# Shaping a minibinder against the acylphosphatase-like protein MJ0553

The target, the acylphosphatase-like domain of MJ0553 from Methanocaldococcus jannaschii: TYELIIYGRVQHVGFRDRIEHIGRGLGISGVVYNHKDGTVRILANFDDEEIKELFKKSIKALEKKDKLIKIEKIEEKELNAYIEFPEGISRLSSDDILE

The starting minibinder, 76 residues long: MLREALERYLKSGSDADLEALVQEAVKRFGRNAEGKSKAVRERAIRQLRRQFKKSPPTNYEDLEIVAAVVLAMYLN

Backbone model:
């Protein structure tokens, strides 16, 4: 399972909805949520490296399609755990995510 | 407490240490459980226990992420 950390103007601009759409179109399971540090975080499982790179490329392309979205950086980390997600990429409420 | 509970479970693999780890994680990350039905809380705890048994996080930072996200997925 991978964590993607997305920096920029990414909260409160419809970014998570667009990520849900992209991820479900590619068959990616996971979650997306706002972090209190201002980033958007994605936890996801990818079938292969090609799908992961296509997902990131598609996310970066949102900046060209929506002037409200600014992506400064996408960091990637592989967790030393595998999380089973019940469906495709879904939003989590920030109220449900850690302090 | 939570870091120590993880370390004990990773070392022993016992059901007792697993249950202690689950309880500490719910204590730390399950704040919204108080507003949920008993059935919802029990399901979330079962899913967290299943998650830790199948793929335990191997370090504390990953534990925090896994616990918070799994509880969030099932406490709605």
């Amino acid at each position: 399972t991978y964590e993607l950390i997305i920096y920029g103007r990414v909260q409160h601009v419809g970014f998570r909805d667009r990520i849900e759409h992209i991820g479900r179109g590619l068959g990616i399971s996971g979650v997306v949520y706002n972090h209190k540090d201002g980033t958007v975080r994605i936890l996801a499982n990818f079938d292969d490296e090609e799908i992961k790179e296509l997902f990131k490329k598609s996310i970066k392309a949102l900046e060209k399609k929506d002037k409200l979205i600014k992506i400064e950086k996408i960091e990637e980390k592989e967790l030393n755990a595998y999380i089973e997600f019940p469906e495709g990429i879904s939003r989590l409420s920030s109220d449900d995510i850690l302090e | 407490m939570l870091r120590e509970a993880l370390e004990r479970y990773l070392k022993s693999g016992s059901d007792a240490d697993l249950e202690a780890l689950v309880q500490e994680a719910v204590k730390r990350f399950g704040r919204n459980a108080e507003g949920k039905s008993k059935a919802v809380r029990e399901r979330a705890i079962r899913q967290l226990r299943r998650q830790f048994k199948k793929s335990p996080p191997t370090n504390y930072e990953d534990l925090e992420i896994v616990a918070a996200v799994v509880l969030a997925m099932y406490l709605n």

The site combines a patch of the target's strands, including V31, Y33 and L43, with a long loop region running from L79 to E99. Binder helix 4 lays I65, V69 and M73 against the strands, while helix 3 and the loop after it make polar contacts with target Y82 and E84. Binder helix 2 meets the target's acidic tail around D96 and L98.

All structures and effects on binding described here are predicted by a model, and none comes from an experiment. Each variant is made from the best design so far, called the parent, and compared with it. Residues below belong to the binder unless marked as the target's.

## The acidic tail and the edge near target E84

Variant 1 combines R31→K, N32→G, K36→W and A68→S, and ranks level with the parent. K31 gains a salt bridge to target D96, but G32 gives up a hydrogen bond to the same residue, and S68 loses alanine's packing against target L98. W36 makes no lasting contact. The exchanges may cancel out, and none is kept.

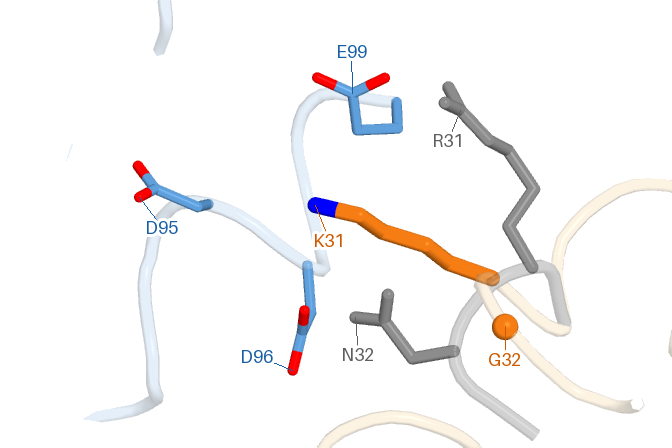
R31→K and N32→G near target D95, D96 and E99, with old side chains in gray, new ones in orange and target residues in blue. Each close-up shows one of several predicted models, with close polar atoms joined by dashes; the description keeps to bonds found in a majority of the models.

In variant 2, L6→F, K54→R, E64→K and N76→Q bring a slight predicted gain. R54 preserves the salt bridge to target E84, while F6 and K64 have no steady target partner. The longer Q76 brushes target R91 and L92 as well as D96, and the unchanged A72 settles against target I97. No single change can be credited, and all four enter the new parent.

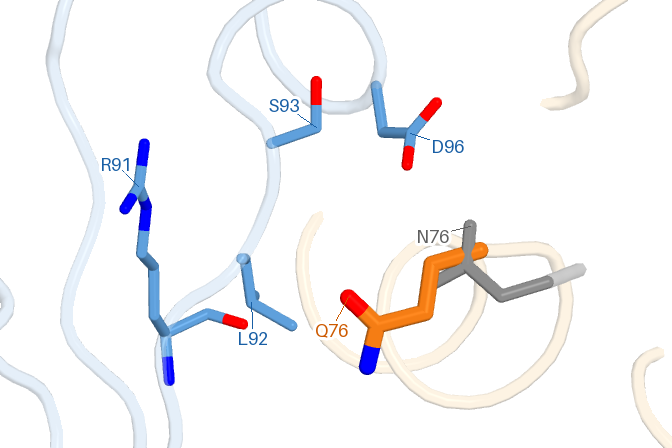
N76→Q beside target R91, L92, S93 and D96.

Variant 3, with E19→D and R54→K, leaves the ranking essentially unchanged. Position 19 does not engage the target, and either positive side chain at 54 can pair with target E84. Elsewhere, R28 gains a salt bridge to target E99 while A72 loses its packing on the tail. The parent stays.

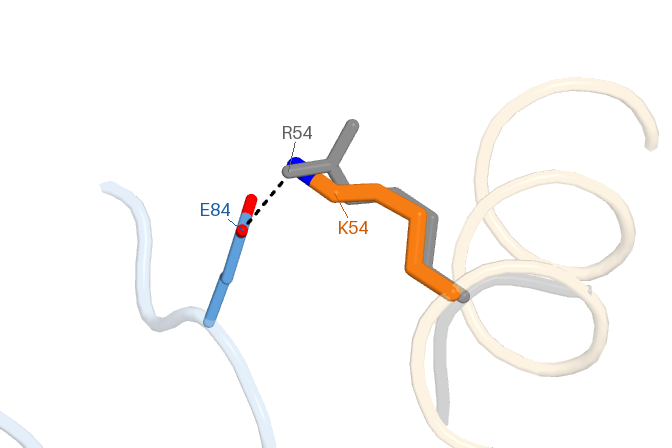
R54→K beside target E84.

K11→A, Q23→E, K38→P and Q47→M make up variant 4, which shows neither a predicted gain nor a loss. None of these positions holds a contact with the target before or after. V69, A72 and Q76 pick up packing against target L92 without evident benefit, and the changes are dropped.

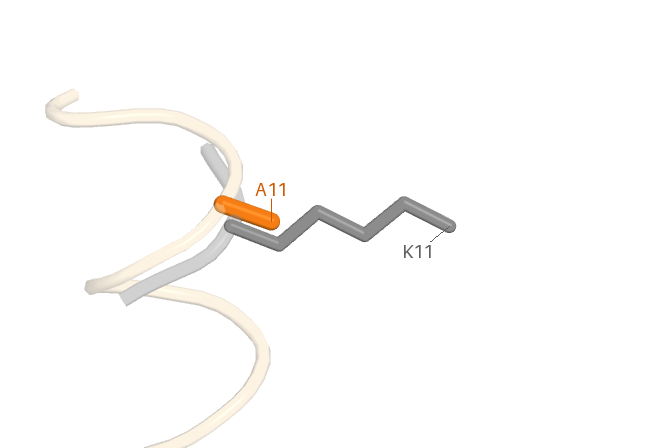
K11→A, with no target residue close enough to draw.

## Helix 4 and the surrounding scaffold

Variant 5 pairs I65→L with A72→Y and ranks lower. L65 retains isoleucine's packing against target L43 and L79 and also reaches target E99. Y72 keeps contact with target I97, adds target L92 and hydrogen-bonds to target S94, while D62 slips off target L79. The added contacts do not explain a loss, though the original shapes may fit with less strain. I65 and A72 remain.

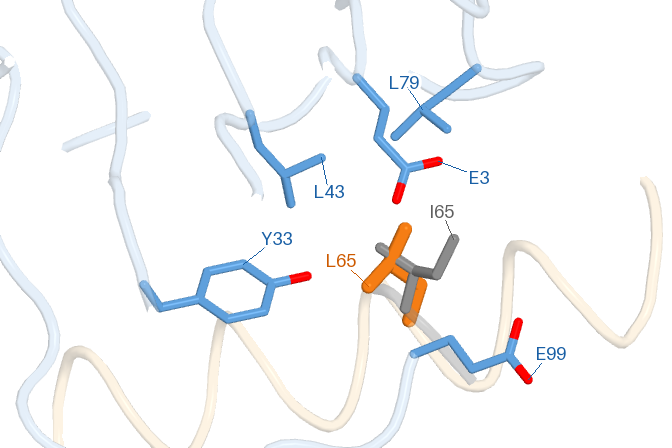
I65→L among target E3, Y33, L43, L79 and E99.

With M1→S and K36→Q, variant 6 ranks slightly higher. Both positions lie in loops and lack steady target contacts in either form. Along helix 4, A68 gains packing against target I97, and A72 trades target D96 for target L92, a more natural partner for a methyl group. Any benefit is presumably indirect. Both changes are carried forward.

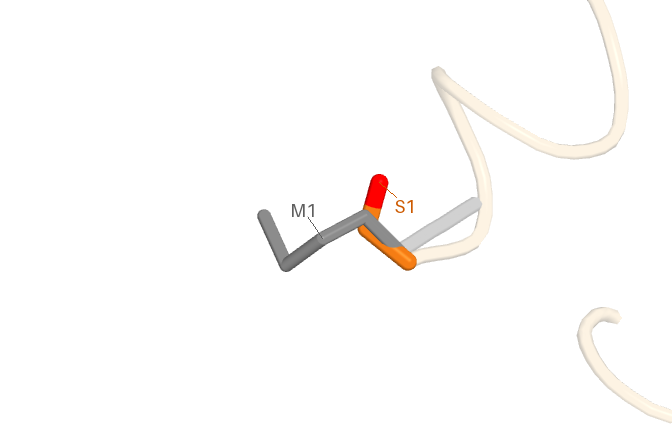
M1→S, with no target residue within drawing range.

Variant 7 introduces Q23→E and V70→Q, and the result is a predicted loss. Position 23 is off the interface. V70 only grazes target I83, and Q70 does little more, grazing target E84 too. Because Q23→E was tolerated in variant 4, suspicion falls on the glutamine, which may disturb a nonpolar setting on helix 4. Neither change is adopted.

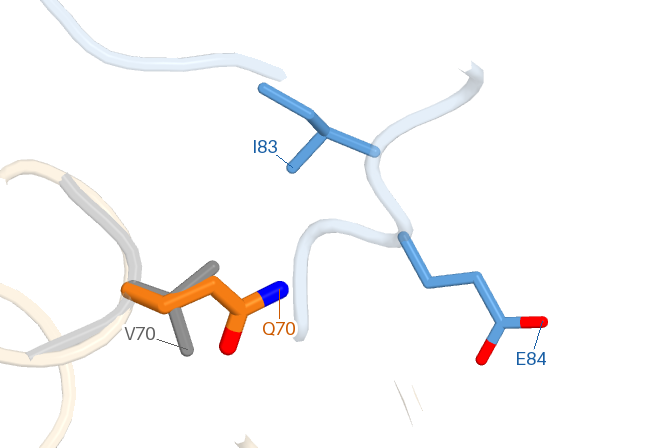
V70→Q near target I83 and E84.

## Along the target loop from N80 to P86

Variant 8 carries R50→Y, S55→V, P57→N and V69→F, and ranks far lower. In the parent, R50 pairs with target E84, S55 hydrogen-bonds to the backbone of target Y82, P57 rests on target A81, and V69 sits against target L43. The variant cannot be placed reliably on the target, so its contacts are unknown. Losing the serine hydroxyl or crowding the strands with phenylalanine could each contribute. The parent is retained.

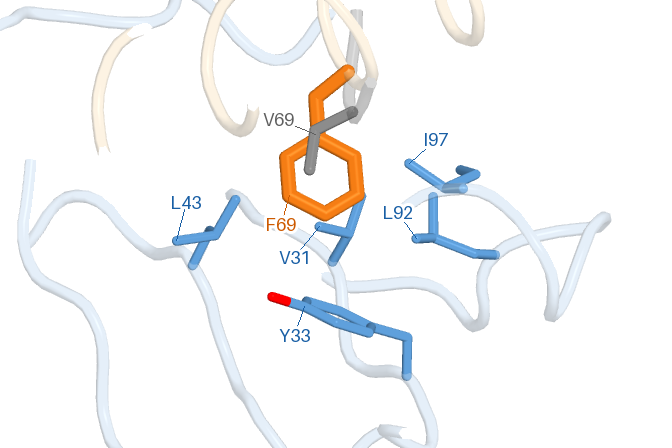
V69→F with target V31, Y33, L43, L92 and I97.

R54→K alone, in variant 9, makes no appreciable difference to the ranking. Lysine forms the same salt bridge to target E84 as arginine, although A72 loses its packing on target L92. This suggests that K54→R did not by itself produce the gain in variant 2. The parent keeps R54.

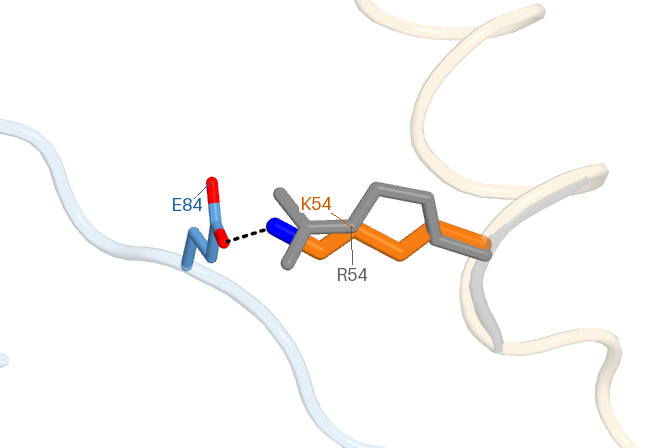
The R54→K change and target E84.

Variant 10 brings together Q23→E, N32→G, K53→R and P56→L, for a predicted gain. The contacts offer no explanation. Positions 23 and 53 have no steady target partner, G32 loses a faint touch on target S94, and L56 skims target N80 just as proline did. Adding a glycine and removing a proline both give the backbone more freedom, which might help the binder settle. This variant becomes the parent.

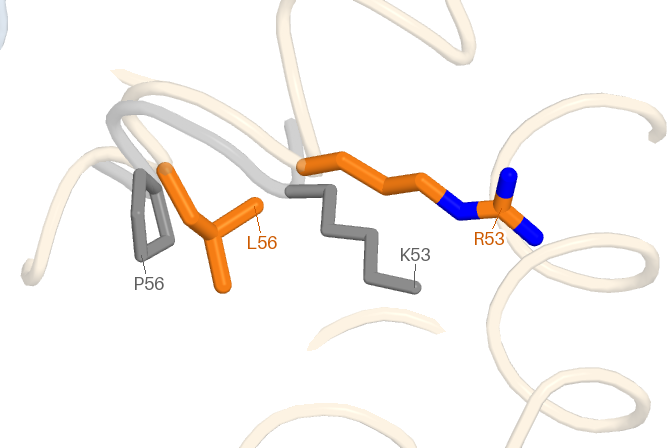
P56→L and K53→R, with no target residue near enough to show.

V26→I, K38→P, V70→Q and Y74→F give variant 11 a large predicted loss. Positions 26 and 38 stay clear of the target, Q70 again grazes target I83 and E84, and F74 loses tyrosine's light touch on target P86. Elsewhere, S55 no longer packs against target Y82, and D62 loses its hydrogen bond to the backbone of target N80. The changes may shift how the helices sit together and so loosen the hold on this loop. All are discarded.

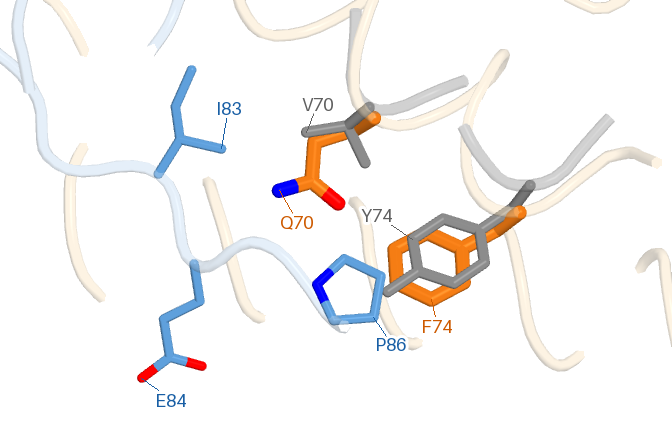
V70→Q and Y74→F near target I83, E84 and P86.

## The charged strand residues and the rim of the site

Variant 12 makes the single change E61→R and ranks higher. The parent's glutamate has no steady target contact, whereas arginine reaches from helix 4 to form a salt bridge with target E3. It also approaches the positive target residues R41 and K77, but the new pairing appears to outweigh that repulsion. Here the gain belongs to one change, and R61 joins the parent.

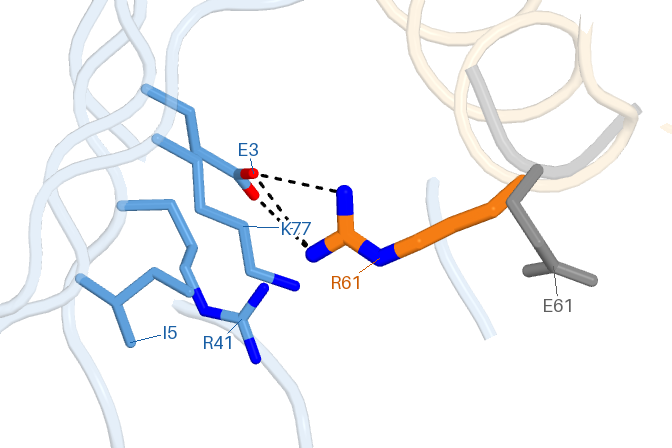
E61→R among target E3, I5, R41 and K77.

Variant 13, comprising R3→E, L10→R, Q47→M and Y74→F, ranks lower. The first three positions do not engage the target, and F74 again gives up the light contact with target P86. Neighbouring M73 also comes away from that proline, A72 leaves target I97, and R54 loses its salt bridge. Y74→F is shared with variant 11, hinting that the hydroxyl matters, although the helix 1 changes could also affect the fold. The parent stands.

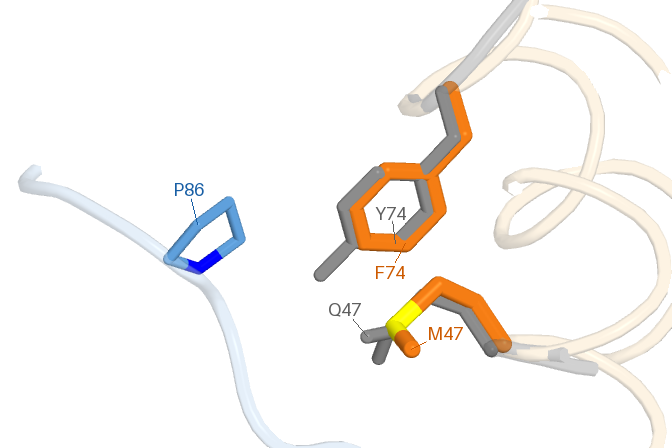
Y74→F and Q47→M, shown with target P86.

R50→S, the only change in variant 14, leaves the design on a par with the parent. Serine cannot replace arginine's salt bridge to target E84, and R54 goes from pairing with that glutamate to simply packing against it. These bridges therefore seem dispensable, or else are offset by new links from R31 to target D96 and from Q76 to the backbone of target S93. R50 stays.

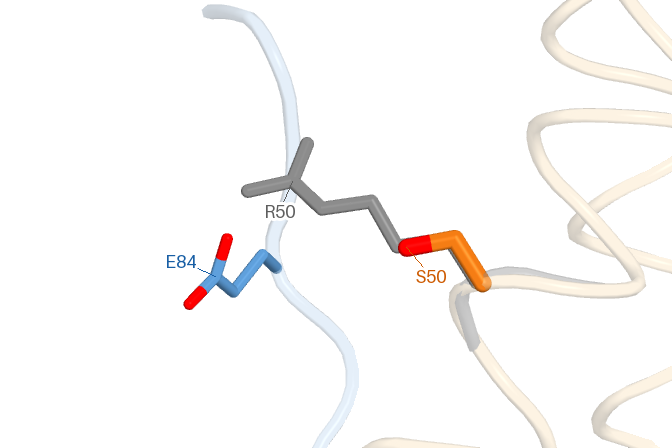
R50→S next to target E84.

For variant 15, R3→E, L56→F, R61→E and V70→I add up to a predicted loss. Binder position 3 remains off the interface, and F56 and I70 keep their predecessors' marginal contacts with target N80 and I83, respectively. E61 forfeits the salt bridge to target E3. Since this undoes the change isolated in variant 12, it is the likeliest cause. Nothing is carried forward.

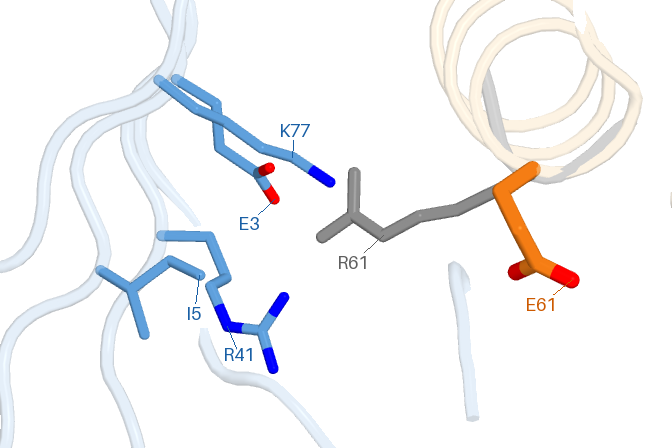
R61→E with target E3, I5, R41 and K77.

## Around target Y82 and V31

Variant 16 combines S55→M, R61→N, A68→V and Y74→M, and ranks far lower. No dependable arrangement of the complex emerges, so only the old contacts can guide the reasoning. Methionine lacks the hydroxyl that S55 offers the backbone of target Y82, and asparagine lacks the charge to pair with target E3. Valine may crowd target I97 and L98, and the ring near target P86 is gone. These effects cannot be separated, and the parent is kept.

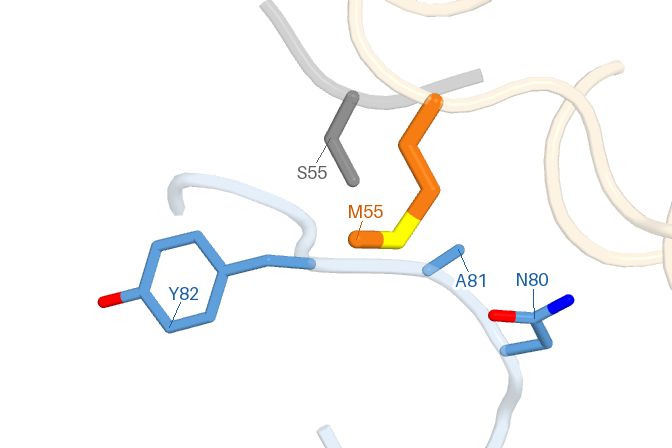
S55→M beside target N80, A81 and Y82.

With M73→Y, variant 17 ranks about even with the parent. Tyrosine maintains methionine's packing against target V31 and P86 and exchanges target F85 for target L92. V69 takes up the contact with target F85, while A72 leaves target L92 and I97 and R54 loses its salt bridge. This hydrophobic patch seems to accept either large side chain. M73 is retained.

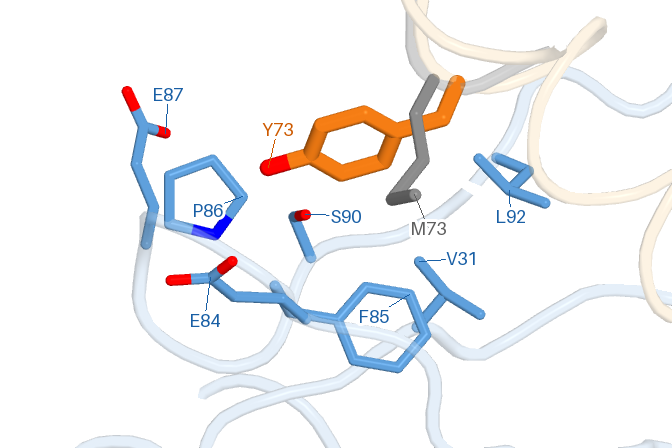
M73→Y among target residues including V31, F85, P86 and L92.

## The interface as a whole

The best design is variant 12: SLREAFERYLKSGSDADLEALVEEAVKRFGRGAEGQSKAVRERAIRQLRRQFRRSLPTNYRDLKIVAAVVLAMYLQ

It carries L6→F, K54→R, E64→K and N76→Q from variant 2, M1→S and K36→Q from variant 6, Q23→E, N32→G, K53→R and P56→L from variant 10, and its own E61→R. It ranks far higher than the starting design, and its interface is predicted with moderate confidence.

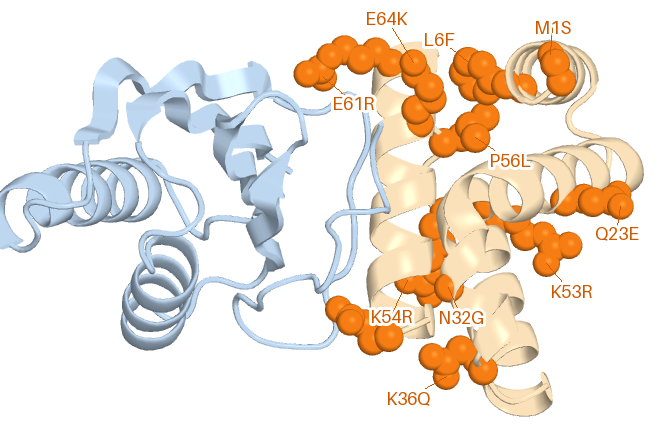
The final complex, with the target in pale blue, the binder in pale orange and side chains that differ from the start as orange spheres.

The predictions favor a binder with a hydrophobic face on helix 4. I65 and V69 cover target Y33, L43 and L79, V66 meets target I83, and methionine or tyrosine at 73 lies against target V31 and P86. Alanines at 68 and 72 sit against the target's tail, and no variant that enlarges them ranks higher.

Around this core, the best-supported preference is arginine at 61, within reach of target E3. Q51, S55 and D62 supply polar side chains that hydrogen-bond to the backbone of the target loop. The region facing target E84 is more forgiving, accepting lysine or arginine at 54 and serine or arginine at 50.

The predictions argue against a larger nonpolar residue at 55, glutamine in place of V70, replacement of Y74, and I65→L together with A72→Y. Each of these cautions is an inference from changes made in combination. Overall, the favored binder preserves its hydrophobic face and its hydrogen bonds to the target loop, and places a positive charge opposite target E3.